A glutamate sits partway along one helix of the target, its negative charge flanked by a leucine next door and a methionine one turn further on. That mix of charged and oily side chains marks the site on a DUF4174 domain-containing protein from Lichenihabitans, and the binder facing it is an 86-residue minibinder. No binding measurements enter this account: every structure and every effect is a prediction.

Target sequence: MTQTFLIAALTASTFVAAISPAGAAANPLAPYRWTHRVLLVSAPSADDPQLLEQKTMFRAMQKGAAERDLALVEAVGDGAKARALRAAAEVDGAGFRVLLIGKDGGTKMSSETPLGPDVLFPTIDAMPMRRDEAARQP

Starting binder: MEKLLEELIKLIEKNKEFEYMIYEDLPYDPVIFVKRKKYEPPKPGEKSSDELFKELSEILKKYPEYDYEIEKTALGLILIFIKEKE

Predicted starting complex, target first:
Amino acid sequence: MTQTFLIAALTASTFVAAISPAGAAANPLAPYRWTHRVLLVSAPSADDPQLLEQKTMFRAMQKGAAERDLALVEAVGDGAKARALRAAAEVDGAGFRVLLIGKDGGTKMSSETPLGPDVLFPTIDAMPMRRDEAARQP
Amino acid sequence: MEKLLEELIKLIEKNKEFEYMIYEDLPYDPVIFVKRKKYEPPKPGEKSSDELFKELSEILKKYPEYDYEIEKTALGLILIFIKEKE
């Protein structure tokens, strides 16, 4: 009985402490936690064809993305902002990468090619938190 | 609109290396995504994204009662945005 209570409390505290790397006070993804899902797009330059395609896809699915609290966040080039975003999401490598990050901050998908609504929306709609949102629809 | 969508979808479906998704994104209803199933160049005998784009554009021109935008990306994604005029 008491171990179940302690495990739940320690799991929450331990999970946060285990994830908090040194110098993590400025996590650029923290503003999205528990309010948004994030489509994080990492690319080596603003001219990257896969980045441009991903942005075009996102523009064309804005209503569906908004209904799912999905925000596009870009880590482009090698400036400080892009490096901080990649570090926060544990993205390594120099090429194009796109991640779907849940409201809990966990990576749900990772792809080396752009992700469209045909993949993103079913993946989001299968999440437990999304099903709770849909059950409370007005 | 039904005839326009039937013609567009029929053309896309003839080319099995492509897939599509139709949804609403106001003020456009519908928005159609058309993309190759794989991010690869077309094989011999397959229609290119440029060729499909031109054929889709020709169908859209037959329906002047609609406003539309059609665009293609470098990697072969085709987007069609359709709405009623006015």

The glutamate is the target's E53, on a helical stretch that also offers P49, L52, T56, M57, R59 and A60, with P117 nearby. The binder meets it with a four-stranded sheet and the adjoining loops. Each trial mutates the best binder so far, the incumbent, and is judged against it.

Trial 1 is L77P, in the binder's fourth strand, where leucine rests against the target's E53 and M57. The variant is predicted to bind more weakly. It has no reliable docked structure, but proline lacks a backbone NH and probably disturbs the strand.

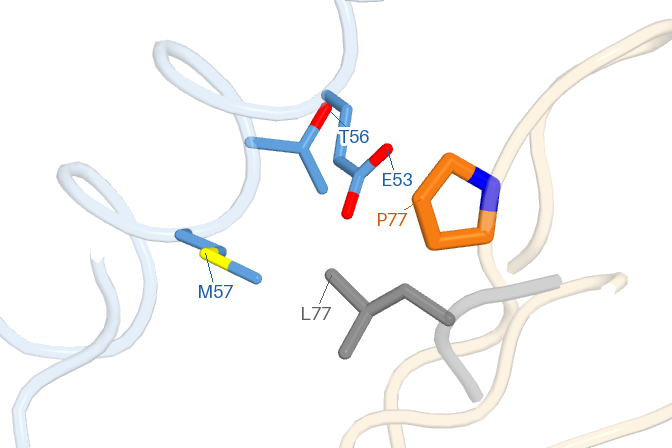
L77P beside E53, T56 and M57, with the old side chain in gray, the new one in orange and target residues in blue. The close-ups each come from a single predicted structure, whose polar contacts are dashed; the text counts only contacts that most of the models share.

Trial 2 makes Y23W in the first strand. The tyrosine hydrogen bonds to the target's backbone at A60 and M61 and leans on M61 and P117. Predicted binding is about the same, so the incumbent stays. The model cannot place this variant with confidence, which leaves the tryptophan's contacts unknown.

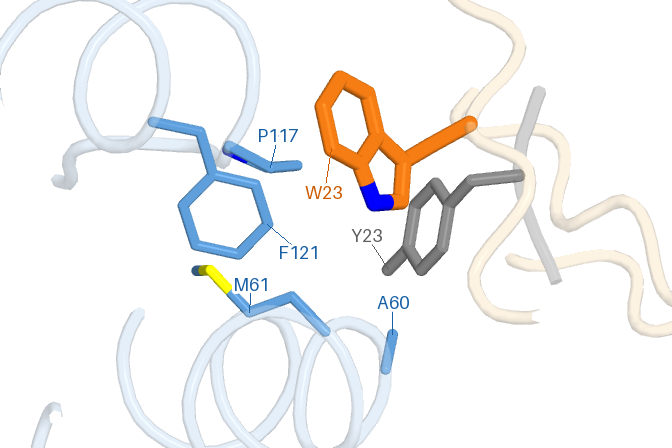
Y23W with the target's A60, M61, P117 and F121.

Trial 3 pairs F33Y with L79Y. In the second strand, F33 touches the target's M57, A60 and P117; in the fourth, L79 covers T56 and A60. The pair is predicted to bind more weakly. No dependable pose emerges. Burying hydroxyls on a largely nonpolar patch may be costly, though either mutation could be responsible.

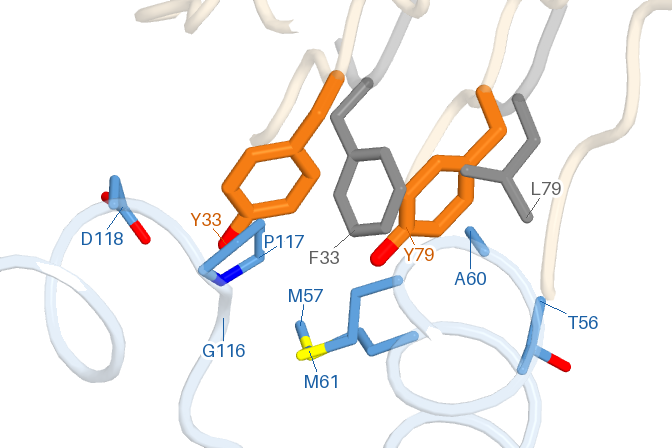
F33Y and L79Y near the target's T56, M57, A60 and P117.

Trial 4 combines T73L and L77F. The third-strand threonine hydrogen bonds to the target's E53 and touches T56, while L77 lies on E53 and M57. This design is predicted to bind far more tightly, and it becomes the incumbent with both mutations. The binder shifts on the target: F77 lies across L52, E53 and T56, and L73 only grazes T56 and R59. The binder's F33 trades A60 and P117 for E53 and T56. A broad ring plausibly covers this helix face better than leucine does, but the gain belongs to the pair.

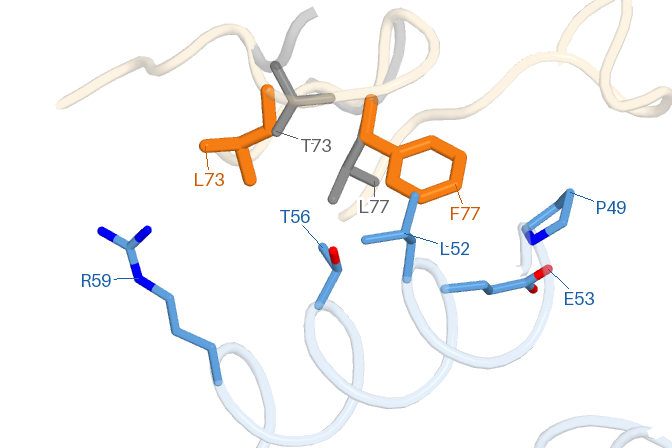
L77F and T73L with the target's P49, L52, E53, T56 and R59.

Trial 5 tries Y23R, replacing a ring that now sits on the target's A60 and P117. The result is predicted to bind much more weakly. Arginine keeps P117 and forms a salt bridge with D118, but lets go of A60. An exposed charge pair seems a poor substitute for an aromatic surface here.

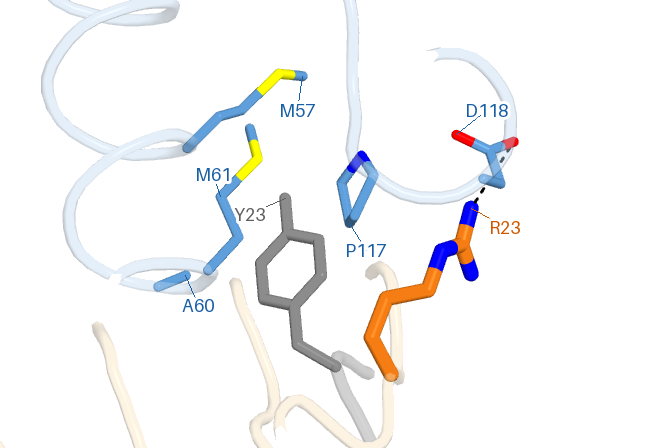
Y23R near the target's A60, P117 and D118.

Trial 6 brings M21S and F77Y. The first-strand methionine touches the target's M57, and F77 spans L52, E53 and T56. Together they are predicted to bind far more weakly. Y77 keeps the same partners, whereas S21 has no lasting contact. Lost packing on M57 is a plausible cause, though the added hydroxyl at 77 may also carry a cost.

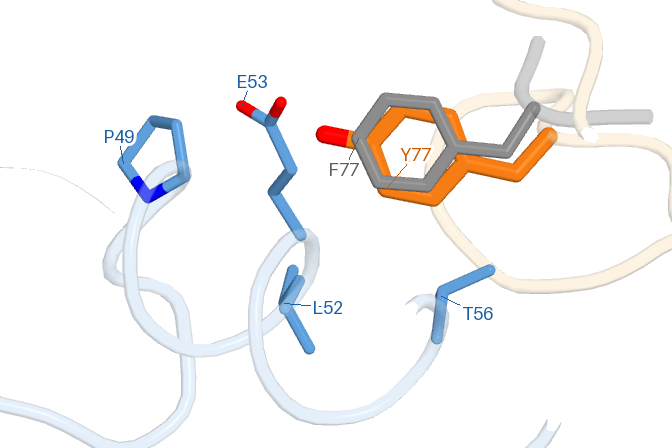
F77Y against the target's P49, L52, E53 and T56.

In trial 7, Y39H accompanies F77N. Y39, in a binder loop, lies against the target's P49, Q50 and E53 and hydrogen bonds to E53; F77 covers L52, E53 and T56. Much weaker binding is predicted. The pose is uncertain, but both replacements are smaller and more polar, so less of the helix is likely to be covered.

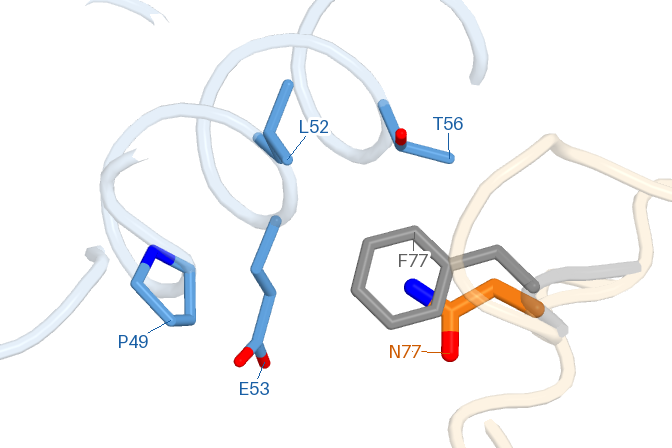
F77N overlaid on the incumbent's pose, with the target's P49, L52, E53 and T56.

Trial 8 couples E71M with F77V. The third-strand glutamate forms a salt bridge with the target's R59, and F77 holds its place on L52, E53 and T56. The double mutant is predicted to bind far more weakly. There is no trustworthy complex to inspect. Methionine cannot pair with a charge and valine has little of a ring's reach, so either could hurt.

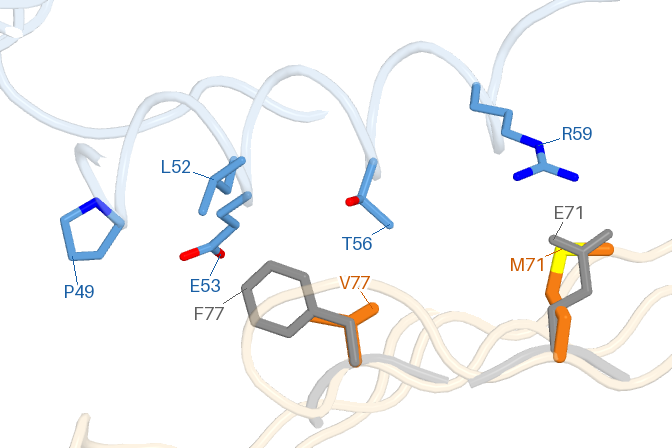
F77V and E71M overlaid on the incumbent's pose, near the target's L52, E53, T56 and R59.

Trial 9 changes those two positions, with the same starting contacts, to E71K and F77L. This variant is also predicted to bind much more weakly, and its placement is unresolved. Lysine would bring a positive charge toward the target's R59, and leucine gives up the ring; the two effects cannot be separated.

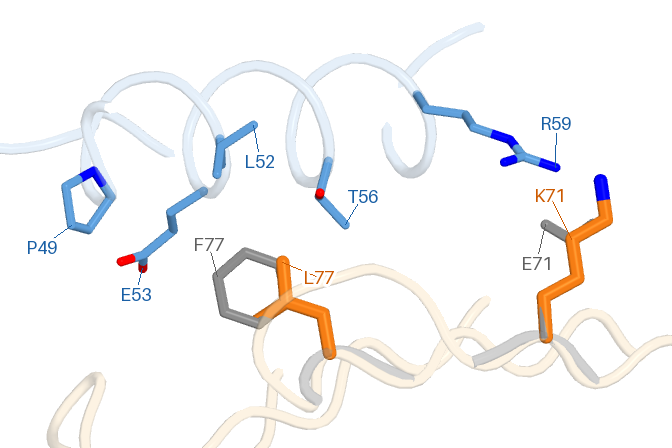
F77L and E71K overlaid on the incumbent's pose, near the target's L52, E53, T56 and R59.

Trial 10 alters two loop residues with D25N and Y39W. D25 makes a salt bridge with the target's R68, and Y39 has its hydrogen bond to E53 alongside P49 and Q50. The prediction is for far weaker binding. N25 has no steady partner, and W39 keeps P49 and Q50 but loses E53. Each mutation removes a polar link, and either loss might explain the drop.

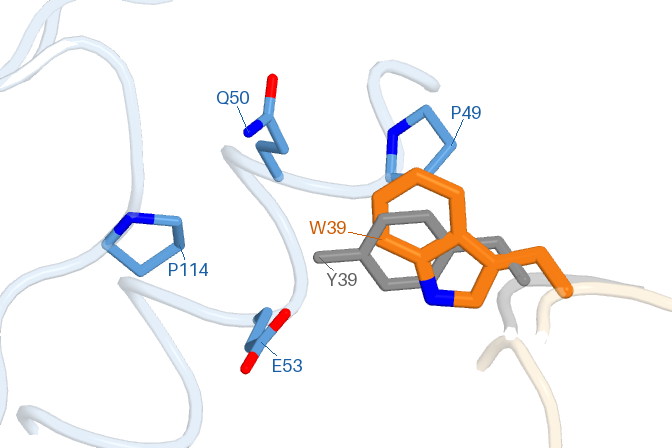
Y39W with the target's P49, Q50, E53 and P114.

Trial 11 returns to Y23W, now in the binder that carries L73 and F77, where the tyrosine rests on the target's A60 and P117. It is predicted to bind more tightly, and W23 joins the incumbent. The larger ring keeps both partners and reaches M57, while the binder's L79 and F81 pick up A60. The same mutation made no clear difference in trial 2, so its value probably depends on the shifted pose.

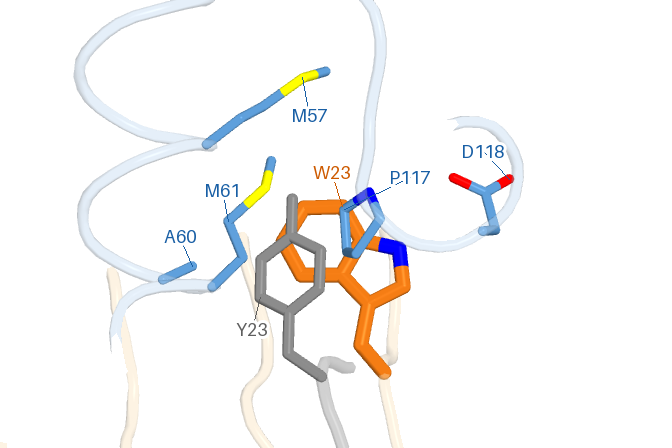
Y23W among the target's M57, A60, M61, P117 and D118.

Trial 12 introduces K35Y and L79F. The second-strand lysine lies against the target's E53, and L79 touches T56, R59 and A60. These mutations leave a design predicted to bind far more weakly. With no secure pose, the reasons are guesses: a positive charge disappears beside E53, and a ring may be too bulky at 79.

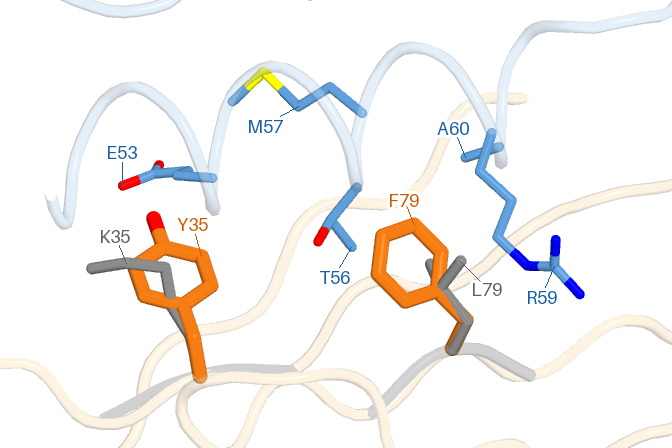
L79F and K35Y overlaid on the incumbent's pose, with the target's E53, T56, R59 and A60.

Trial 13 is E6K, in the binder's first helix, where the glutamate has no regular contact with the target. Predicted binding is essentially unchanged, and the incumbent stands. The lysine makes no contact either, so the charge reversal is probably too remote to matter.

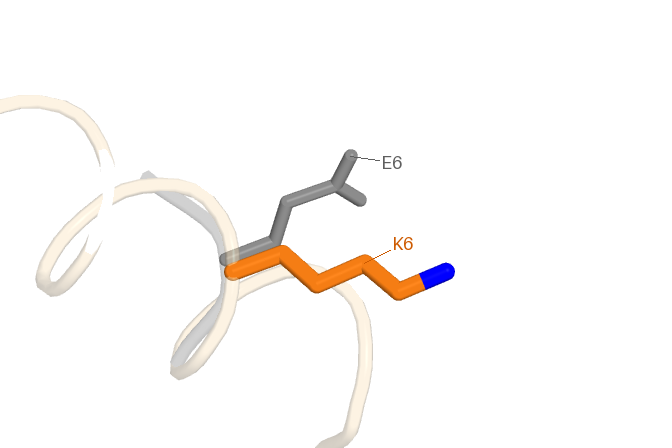
E6K, with no target residue close enough to draw.

Trial 14 joins F33Y to L79F. F33 sits on the target's E53, T56 and M57, and L79 on T56, R59 and A60. The variant is predicted to bind much more weakly, and its docking is uncertain. All three designs with a ring at 79 have lost ground, which suggests crowding, although each carries a second mutation.

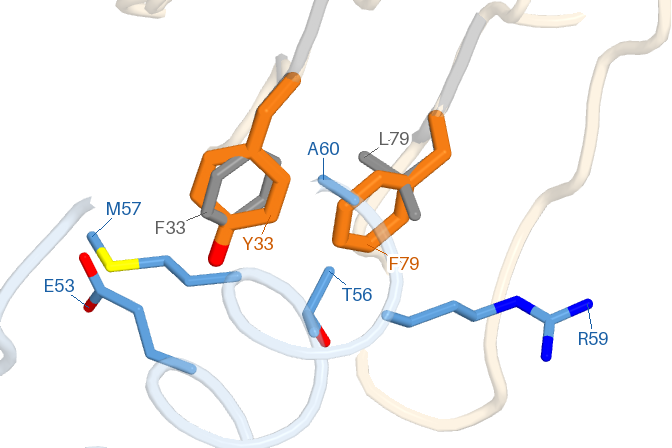
F33Y and L79F overlaid on the incumbent's pose, near the target's E53, T56, M57 and A60.

Trial 15 makes F77S alone, removing the ring from the target's L52, E53 and T56. Far weaker binding is predicted. Serine holds no steady contact, the binder shifts, and its Y28, V31 and A74 lose their links to the target's E67, A60 and L52. This single mutation is the clearest evidence that packing at 77 helps anchor the interface.

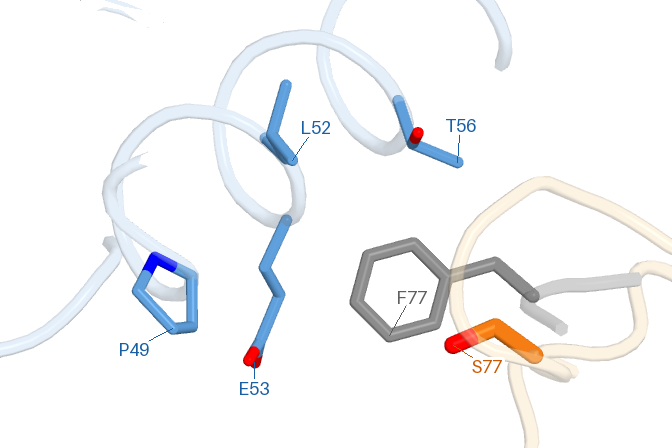
F77S facing the target's P49, L52, E53 and T56.

Trial 16 takes Y39H on its own. The tyrosine touches the target's P49 and Q50 and hydrogen bonds to E53. With histidine, the design is predicted to bind far more weakly. Only P49 stays in touch with position 39, and a new salt bridge from the binder's K35 to E53 does not compensate. Neither histidine nor tryptophan keeps the bond to E53, so tyrosine's length and hydroxyl both seem to matter.

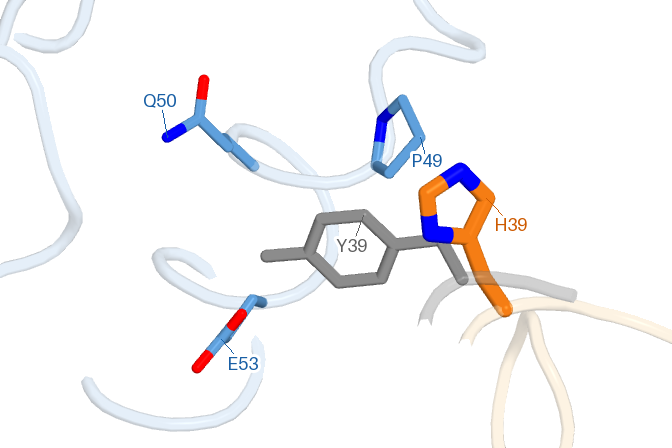
Y39H beside the target's P49, Q50 and E53.

Trial 17 combines Y28R and F33L. The loop residue Y28 touches and hydrogen bonds to the target's E67, while F33 covers E53, T56 and M57. The combination is predicted to bind much more weakly. R28 finds no stable partner despite its charge, and L33 retains only M57. Reduced coverage of the helix is a likely contributor, but the mutation at 28 may share the cost.

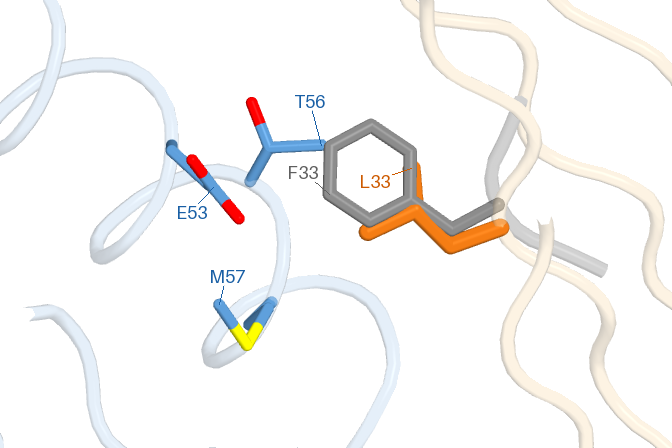
F33L with the target's E53, T56 and M57.

Trial 18 makes E19K in the first strand and L26G in the following loop. Neither original residue has a consistent contact with the target. The new design is predicted to bind more tightly and takes over as incumbent, keeping both mutations. K19 makes no steady contact and G26 just brushes the target's K63, but the neighbours rearrange. The binder's W23 hydrogen bonds to the backbone of A60, and its D25 gains M61 and a bond to the backbone of Q62, while Y28, V31 and A74 give up contacts. Glycine may let the loop settle closer, though a contribution from K19 cannot be excluded.

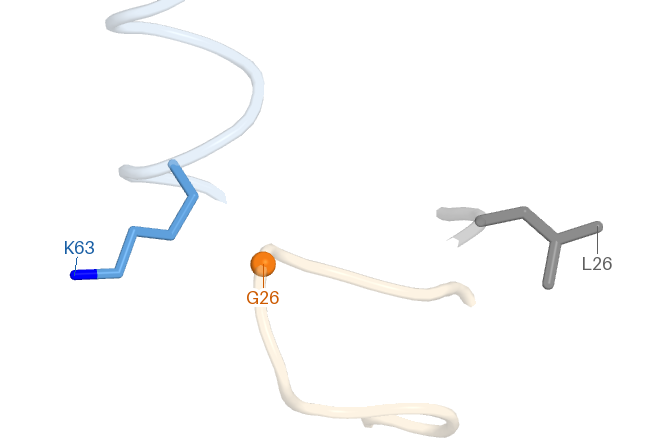
L26G near the target's K63, with the earlier binder overlaid on the new pose.

Trial 19 pairs L73A with L79R. L73 lightly touches the target's T56 and R59, and L79 lies on T56 and A60. This pair is predicted to bind far more weakly. A73 skims T56 and R79 keeps leucine's partners, but the binder's W23 loses M57 and its E71 loses the salt bridge with R59. A positive charge near R59 could disrupt that pairing, as could the gap left by alanine.

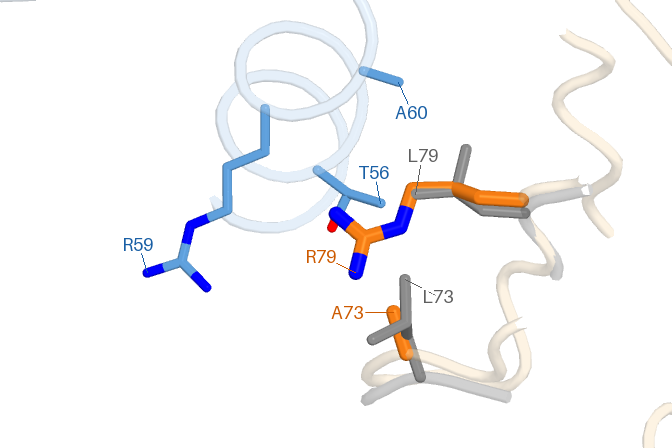
L79R and L73A with the target's T56, R59 and A60.

The best design overall is the one from trial 18, carrying E19K, Y23W, L26G, T73L and L77F. It is predicted to bind far more tightly than the starting binder, and its interface is modelled with confidence.

Final binder: MEKLLEELIKLIEKNKEFKYMIWEDGPYDPVIFVKRKKYEPPKPGEKSSDELFKELSEILKKYPEYDYEIEKLALGFILIFIKEKE

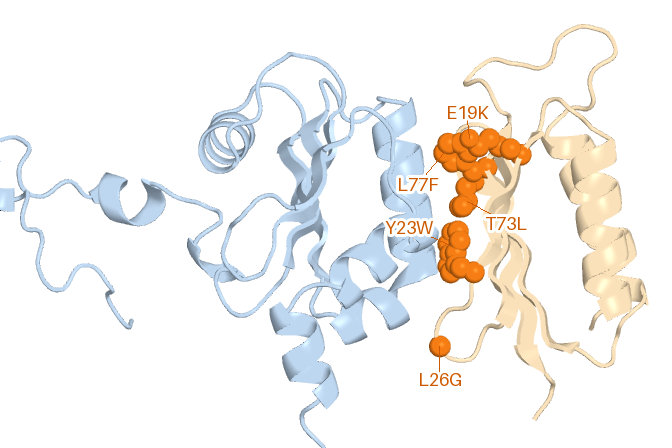
The final complex, with the target in pale blue, the binder in pale orange and side chains that differ from the start as orange spheres.

For this target, the predictions favor a sheet that lays aromatic side chains along the helix. The best-supported choices are phenylalanine at binder position 77, over the target's L52, E53 and T56; tryptophan at 23, on M57, A60 and P117 in the shifted pose; and tyrosine at 39, covering P49 and Q50 while hydrogen bonding to E53. They also favor keeping F33, M21 and L79 as nonpolar cover for the target's T56, M57 and A60, though that evidence comes from paired mutations.

Around this core, the favored design matches the binder's K35 to the target's E53 and its E71 to R59, and sets D25, with a glycine beside it, against the target's backbone from Q62 to G64. The predictions argue against serine or proline at 77, arginine at 23 and histidine at 39. With less certainty, they also discourage a ring or a positive charge at 79, and giving up the acidic side chains at 25 and 71.